# Substitutions in a nanobody designed against a helix-turn-helix protein

The target was a helix-turn-helix domain-containing protein.

Target sequence: MDERKYLTAEEVSERYRGEISVGTLRNWRSMRVGPTFIKIGKAVLYPIDDLEAWDQKNMVTCRASKRLNTDGT

Starting nanobody, numbered sequentially along the chain: EVQLQESGGGLVQAGGSLRLSCAASGSIAGALQVGWYRQAPGKQREVVAVILSIGNIGYVDSVKGRFTISRDNAKNTVYLQMNSLKPEDTAVYYCNVLFLGRGGREEWGKGTLVTVSS

Backbone model:
């Protein structure tokens, strides 16, 4: 079940365990690199589907080993 | 644990060019971001240019078309070619590397001063 369609910058940072700071995300937005975002007035939101696509671009596939995703599909 | 050392700063006339280099003590090929930041007197450090791991390159608007970031992974070196320099480009320029898996730690160089005179 999709519970959330959008994340705040703070929630994106938490998704990466704080290793990508909100300051880094702000810099990336200003330079138009990094994950796709929408801006409505002053609010900034990251669509989770686009964030997942960005994650896939960063994925390194090892041999036959894959990290098992516990999502029920 | 990667140490960064900038070079190539100096005094240059407006309209001139400089090339900054940042030598890393170890591999930077796995970095999520390599980049250049700058800090002008009395101002906060600001991003100038970045290369992300997926190859995307970004510039702050004030330097687009004048500055070019590049890297040479075999030499563990990041470059900033600065053309058409303006007095407002005067700052200490810092090299930066971000690795995931290090608790959000970024690696920074000590900085190299660029002074652009009119």
């Amino acid at each position: 079940m999709d519970e959330r369609k959008y994340l705040t910058a703070e929630e994106v940072s938490e998704r990466y365990r704080g290793e990508i700071s909100v300051g880094t995300l702000r810099n990336w937005r200003s330079m138009r690199v990094g994950p796709t975002f929408i801006k409505i007035g002053k609010a900034v939101l990251y669509p989770i589907d686009d964030l997942e696509a960005w994650d896939q671009k960063n994925m390194v596939t090892c041999r036959a080993s894959k990290r098992l995703n516990t999502d029920g599909t | 644990e990667v140490q960064l050392q900038e070079s190539g700063g100096g005094l240059v006339q407006a309209g001139g060019s400089l090339r900054l280099s940042c030598a890393a003590s170890g591999s930077i090929a796995g970095a999520l971001q390599v980049g250049w930041y700058r800090q002008a007197p009395g101002k906060q450090r600001e991003v100038v240019a970045v290369i992300l791991s997926i190859g995307n390159i970004g510039y702050v608007d004030s330097v687009k078309g004048r500055f070019t970031i590049s890297r040479d992974n075999a030499k563990n070196t990041v470059y900033l070619q600065m053309n058409s320099l303006k007095p407002e480009d005067t700052a200490v320029y810092y090299c930066n590397v971000l690795f995931l898996g290090r608790g959000g730690r970024e690696e920074w160089g000590k900085g190299t001063l660029v002074t652009v005179s009119s």

All structures and binding effects described here were computed rather than measured, and await experimental confirmation.

## 1. R102Y

Carrying R102Y, the binder was essentially unchanged in predicted binding, and the starting design remained the current lead. In CDR3, Arg102 had formed a backbone hydrogen bond to target Glu19, which tyrosine only grazed. Binder Leu100 gained packing against Glu19, perhaps compensating.

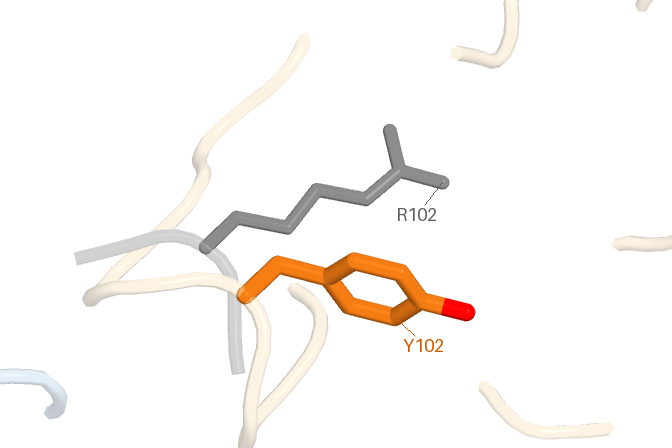
Close-up of R102Y, with the old side chain gray and the new one orange; target residues, otherwise blue, lie too far away to be drawn. Here and below, any dashes link polar atoms that lie close in one sampled model; the description keeps to bonds found in a majority of the models.

## 2. G58N

With G58N, the modelled association deteriorated sharply. Gly58 of CDR2 had lightly touched target Met31 and Val33, whereas the variant could not be placed reliably. There may have been little room for a side chain here.

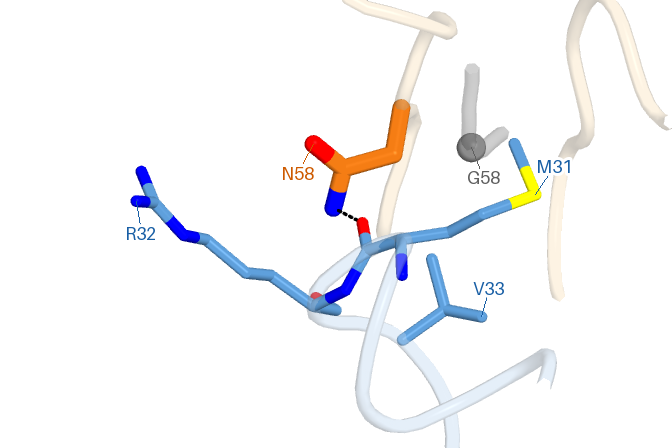
G58N with target Met31, Arg32 and Val33.

## 3. L32I+L52Y

L32I+L52Y amounted to a large downgrade in predicted binding. Leu32 of CDR1 had packed against target Ile20 and Trp28, and Leu52 of CDR2 against target Trp28 and Val33. No credible complex emerged, suggesting a shape-sensitive fit around Trp28, although neither substitution could be blamed individually.

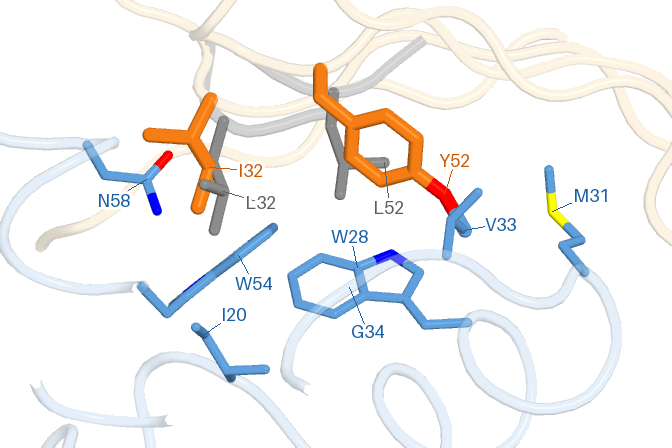
L32I+L52Y with target residues including Ile20, Trp28 and Val33.

## 4. N56I

The computed affinity for N56I showed no real departure from the current lead. Isoleucine rested against target Val33 just as Asn56 of CDR2 had, so added hydrophobicity apparently offered nothing. The substitution was not kept.

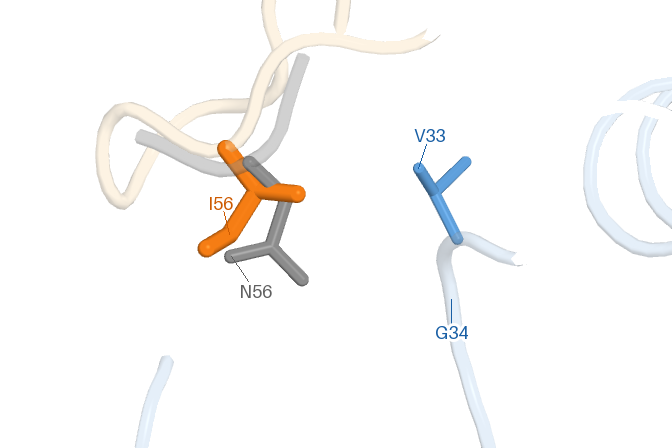
N56I beside target Val33 and Gly34.

## 5. I54A

Judged against the current lead, the I54A variant's predicted hold was firmer, and it took over as lead. Ile54 of CDR2 had packed against target Lys57 and Asn58; alanine kept only the latter contact. Neighbouring binder Ser53 gained a hydrogen bond to the backbone of target Asn58, suggesting that less bulk let the loop settle against the helix.

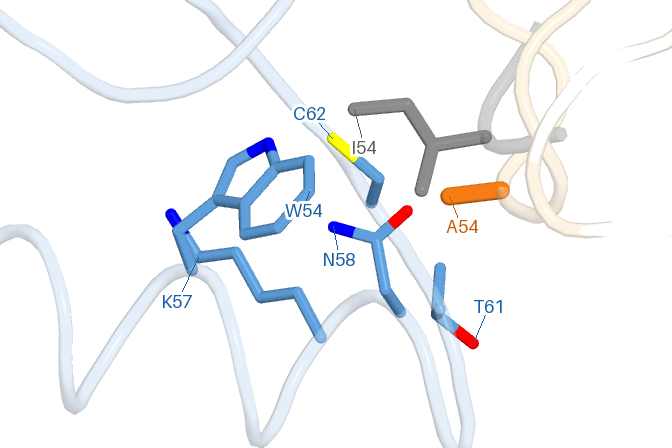
I54A with target Trp54, Lys57, Asn58, Thr61 and Cys62.

## 6. L32R+S53N

Carrying L32R+S53N, the binder was impaired in predicted binding. In CDR1, Arg32 retained leucine's contacts with target Trp28 and Trp54 but exchanged Ile20 for Asn58. In CDR2, Asn53 kept the hydrogen bond to the backbone of target Asn58 but lost serine's additional bond to that residue. Binder Leu100 gained contact with target Tyr16. Either a charge among hydrophobic groups or the lost bond could explain the decline.

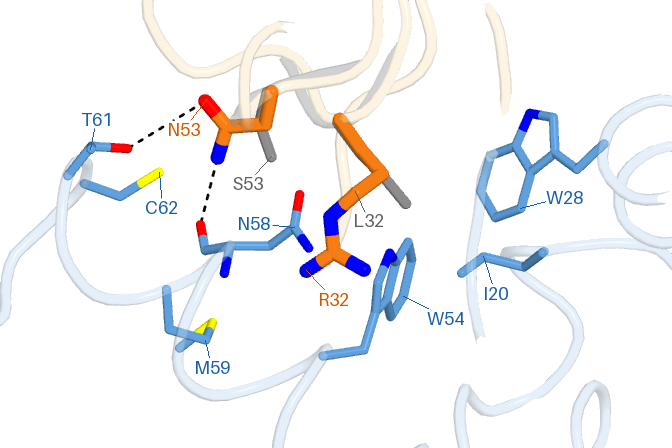
L32R+S53N with target residues including Ile20, Trp28, Trp54 and Asn58.

## 7. L100A

With L100A, the computed association deteriorated severely, leaving no dependable binding mode. Leu100 of CDR3 had rested on target Ile20, and alanine was probably too short to preserve this hydrophobic contact.

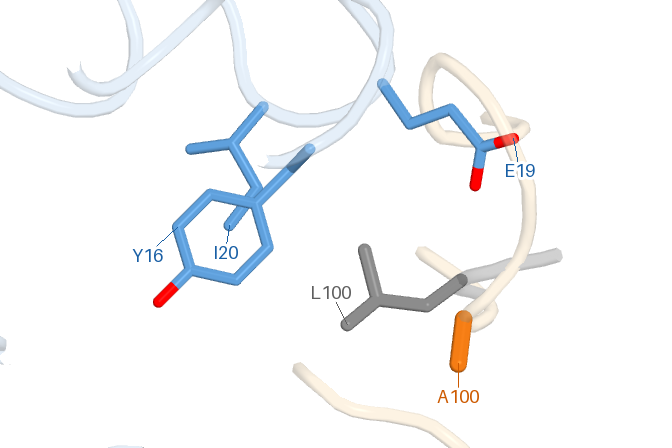
L100A laid onto the earlier design's pose, with target Tyr16, Glu19 and Ile20.

## 8. G103D

G103D could be regarded as neutral for predicted binding and was not retained. Gly103 of CDR3 had made a backbone hydrogen bond to target Glu19, which aspartate merely brushed. Possibly offsetting this, binder Leu32 gained contact with target Asn58, and binder Lys64 no longer lay near the like-charged target Arg32.

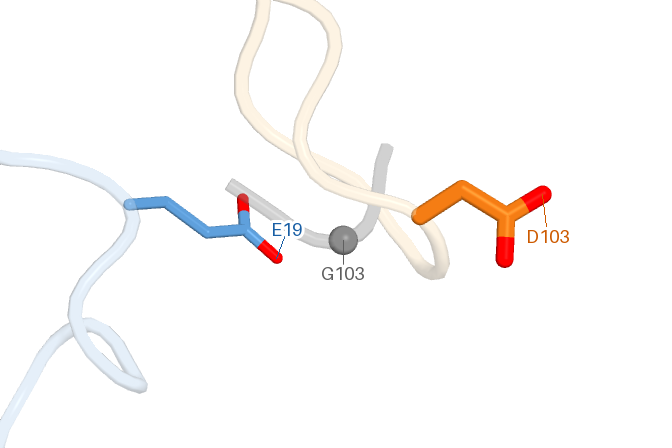
G103D beside target Glu19.

## 9. V50L+L100Y

The predicted affinity for V50L+L100Y declined steeply from the current lead. Val50 of CDR2 had contacted target Met31, and Leu100 of CDR3 target Ile20. Either larger side chain may have crowded its site, but the modelled complex was too uncertain to tell.

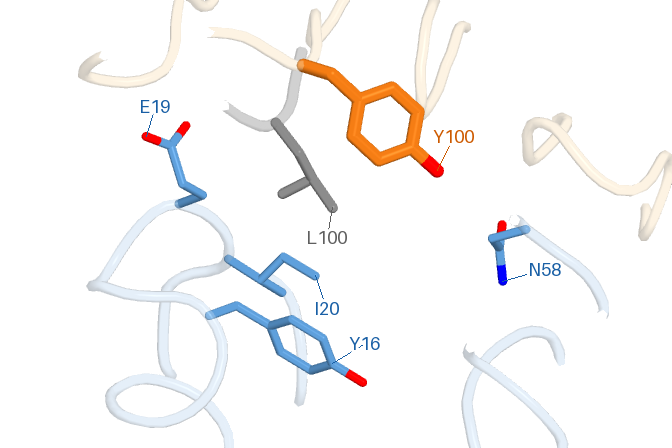
L100Y with target Tyr16, Glu19, Ile20 and Asn58.

## 10. G58I+G104L

Against the current lead, the G58I+G104L variant's modelled hold was far looser, with no reliable placement. Gly58 of CDR2 had bordered target Met31 and Val33, while Gly104 of CDR3 had made a backbone hydrogen bond to target Glu19. The result echoed G58N, although either glycine's compactness or flexibility could have mattered.

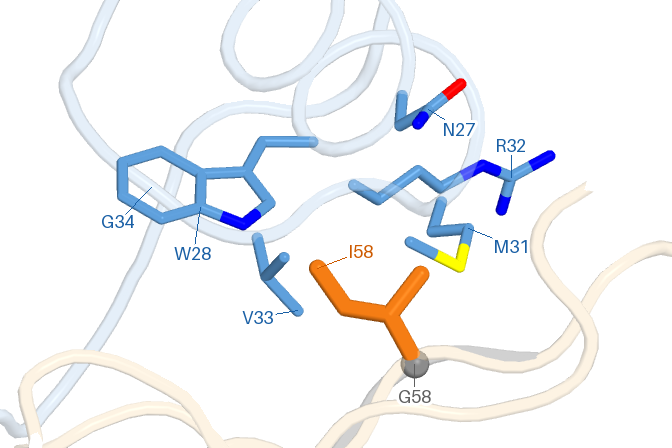
G58I laid onto the earlier design's pose, with target residues including Met31 and Val33.

## 11. A54Y+L100F

Carrying A54Y+L100F, the binder was expected to bind less well. Binder residue 54 switched from target Asn58 to Lys57, and binder residue 100 from target Ile20 to Tyr16 and Glu19. Binder Leu32 lost target Trp54, and binder Ser53 its bond to the backbone of target Asn58. Aromatic bulk may have unsettled the loops, outweighing a restored backbone bond from binder Arg102 to Glu19 and the separation of binder Lys64 from target Arg32.

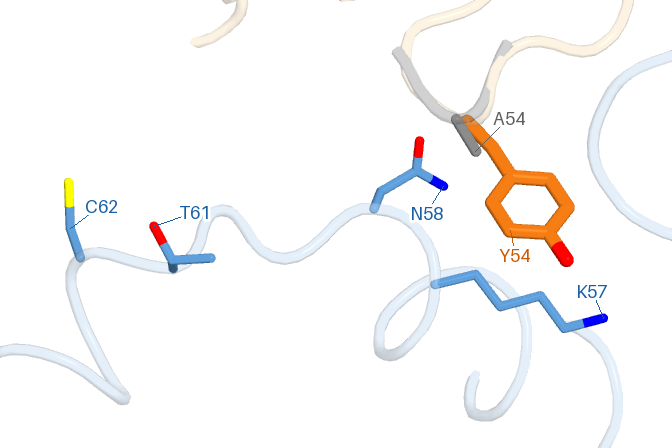
A54Y with target Lys57, Asn58, Thr61 and Cys62.

## 12. G30N+L100I

With G30N+L100I, the predicted association improved, and this design became the current lead. Whereas binder Leu100 had packed only against target Ile20, Ile100 also reached Tyr16, Glu19 and Met59. Asn30 of CDR1 skimmed target Thr61 and Cys62, where glycine had made no lasting contact, and binder Lys64 no longer approached target Arg32. Broader packing by the β-branched isoleucine was a plausible cause, but neither substitution was tested alone.

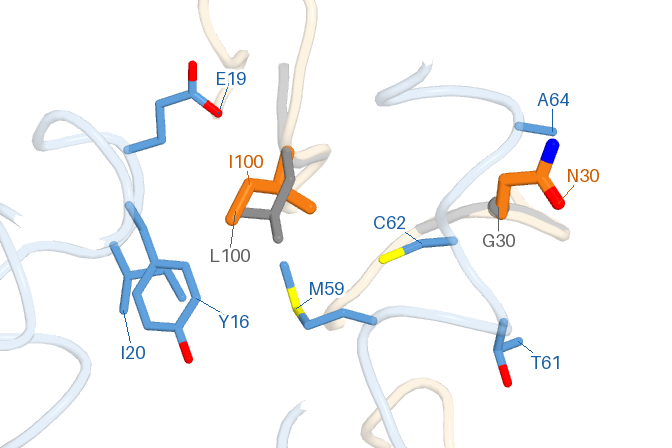
G30N+L100I, with the old binder laid onto the new pose and target residues including Tyr16, Ile20, Met59 and Cys62.

## 13. R102G

R102G proved neutral for computed binding and was not adopted. Arg102 of CDR3 now only grazed target Glu19, and glycine made no persistent contact, so the side chain appeared dispensable.

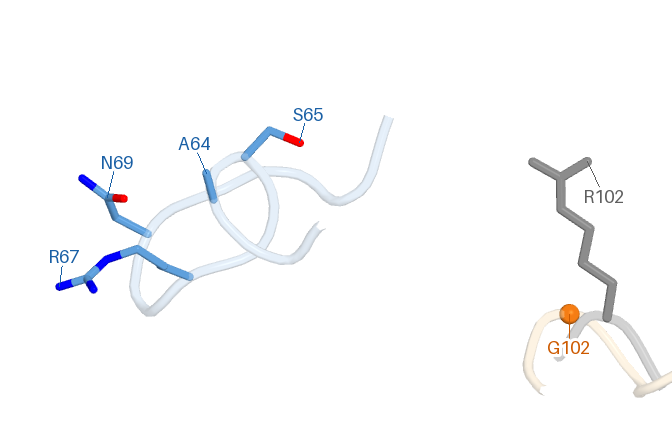
R102G with target Ala64, Ser65, Arg67 and Asn69.

## 14. L32G+I57E

The expected affinity for L32G+I57E fell far below that of the current lead. Binder Leu32 had nestled among target Ile20, Trp28, Trp54, Asn58, Met59 and Cys62; glycine lost all these contacts. Glu57 of CDR2, like isoleucine, scarcely met target Val33. Binder Asn56 traded packing against Val33 for a hydrogen bond to its backbone, and binder Ile100 lost target Glu19. The vacated hydrophobic site was the likelier cause, though the added charge could not be excluded.

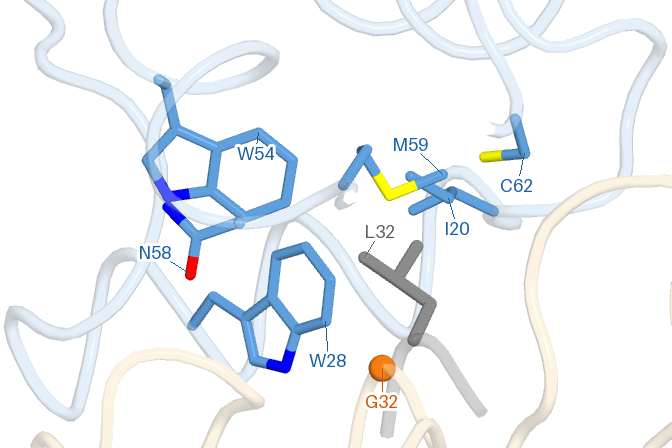
L32G with target Ile20, Trp28, Trp54, Asn58, Met59 and Cys62.

## 15. N30S

Judged against the current lead, the N30S variant's predicted hold was neither firmer nor looser. Binder Asn30 had brushed target Thr61 and Cys62, and serine brushed only Cys62, suggesting that the amide contributed little.

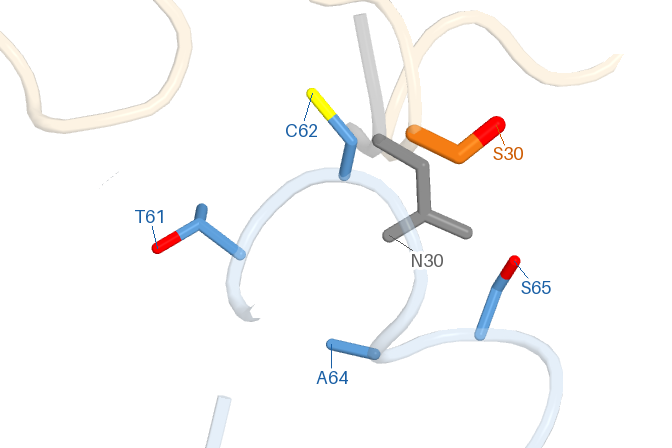
N30S with target Thr61, Cys62, Ala64 and Ser65.

## 16. N30Q

Carrying N30Q, the binder was about unchanged in modelled binding, so Asn30 stayed. The longer amide shifted its faint contacts from target Thr61 and Cys62 to Cys62, Ala64 and Ser65, consistent with a tolerant position at the interface rim.

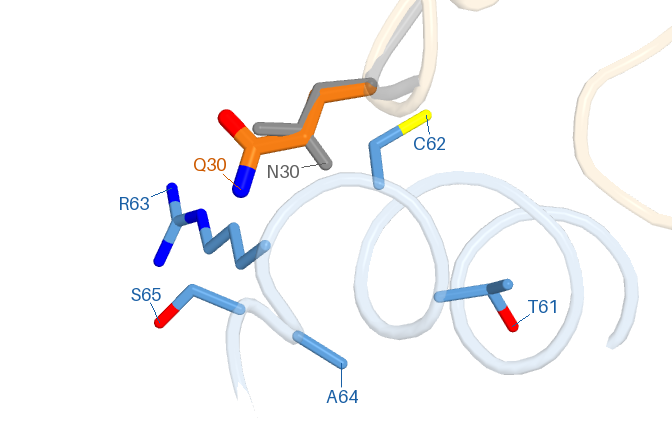
N30Q with target residues Thr61 to Ser65.

## 17. L52Y+I100H

With L52Y+I100H, the predicted association deteriorated greatly, and no convincing complex was obtained. Binder Leu52 had lain against target Trp28 and Val33, and binder Ile100 against target Tyr16, Glu19, Ile20 and Met59. More polar, rigid rings may have suited these sites poorly, though their separate effects were unresolved.

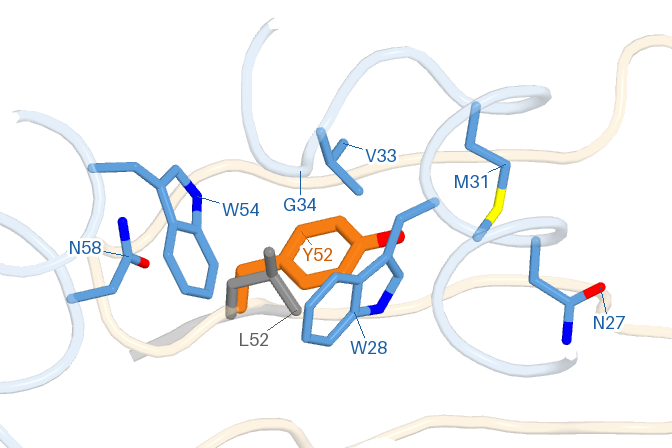
L52Y laid onto the earlier design's pose, with target residues including Trp28 and Val33.

## 18. I100V

I100V counted as neutral for predicted binding, and Ile100 was retained. Valine lost the packing against target Tyr16 but kept Glu19, Ile20 and Met59, implying that the Tyr16 contact was not essential.

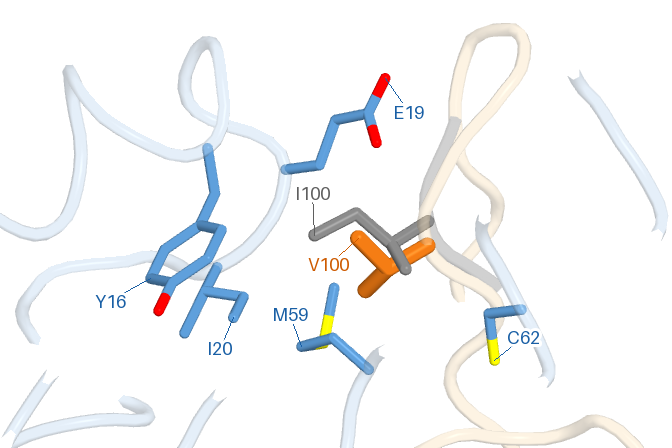
I100V with target Tyr16, Glu19, Ile20, Met59 and Cys62.

## 19. Q33K+I57P

The computed affinity for Q33K+I57P showed a large decline from the current lead. Gln33 of CDR1 had hydrogen-bonded to target Trp28, which lysine hardly touched, while Pro57 of CDR2 kept isoleucine's marginal contact with target Val33. The binder shifted, losing the bond from its Ser53 to the backbone of target Asn58 and the packing of its Asn56 against Val33. Lysine's inability to accept a hydrogen bond or proline's backbone constraint could have been responsible.

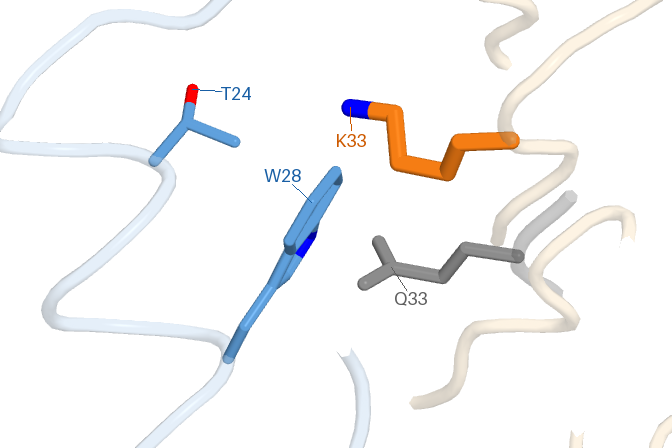
Q33K with target Thr24 and Trp28.

## The resulting design and the target's preferences

The best design was design 12, carrying G30N+I54A+L100I. Its predicted binding was far better than that of the starting nanobody, and its interface was modelled with confidence.

Final sequence: EVQLQESGGGLVQAGGSLRLSCAASGSIANALQVGWYRQAPGKQREVVAVILSAGNIGYVDSVKGRFTISRDNAKNTVYLQMNSLKPEDTAVYYCNVLFIGRGGREEWGKGTLVTVSS

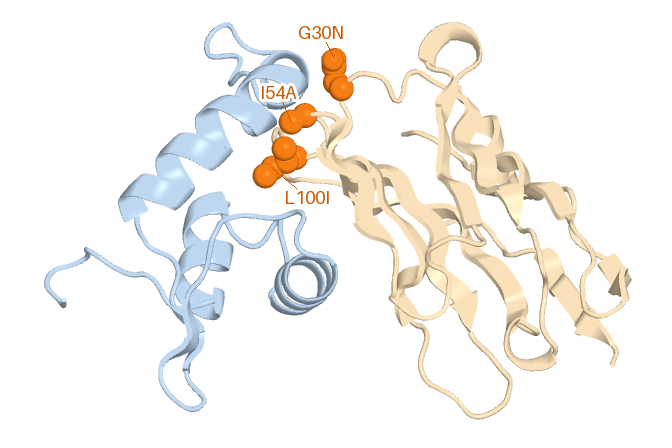
The final complex, with the target pale blue, the binder pale orange and side chains that differ from the start as orange spheres.

The predictions favored aliphatic side chains at the centre of the interface. Binder Leu32 filled the site around target Ile20, Trp28 and Trp54, while binder Val47, Val50 and Leu52 covered target Asn27, Trp28, Met31 and Val33. Binder position 100 was best served by isoleucine or valine against target Ile20 and Met59, and position 54 by the small alanine. Hydrogen bonds completed the fit: binder Gln33 to target Trp28, binder Ser53 and Ala54 to target Asn58, and the backbone of binder Gly101 and Gly104 to target Glu19. Binder positions 30, 56, 102 and 103 tolerated the alternatives tried.

In the binder, the predictions argued against shortening residue 100 to alanine or replacing Gly58. Less conclusively, because the evidence came from paired substitutions, they also disfavored rings at positions 52, 54 and 100 and the replacement of Leu32, Gln33 or Ile57.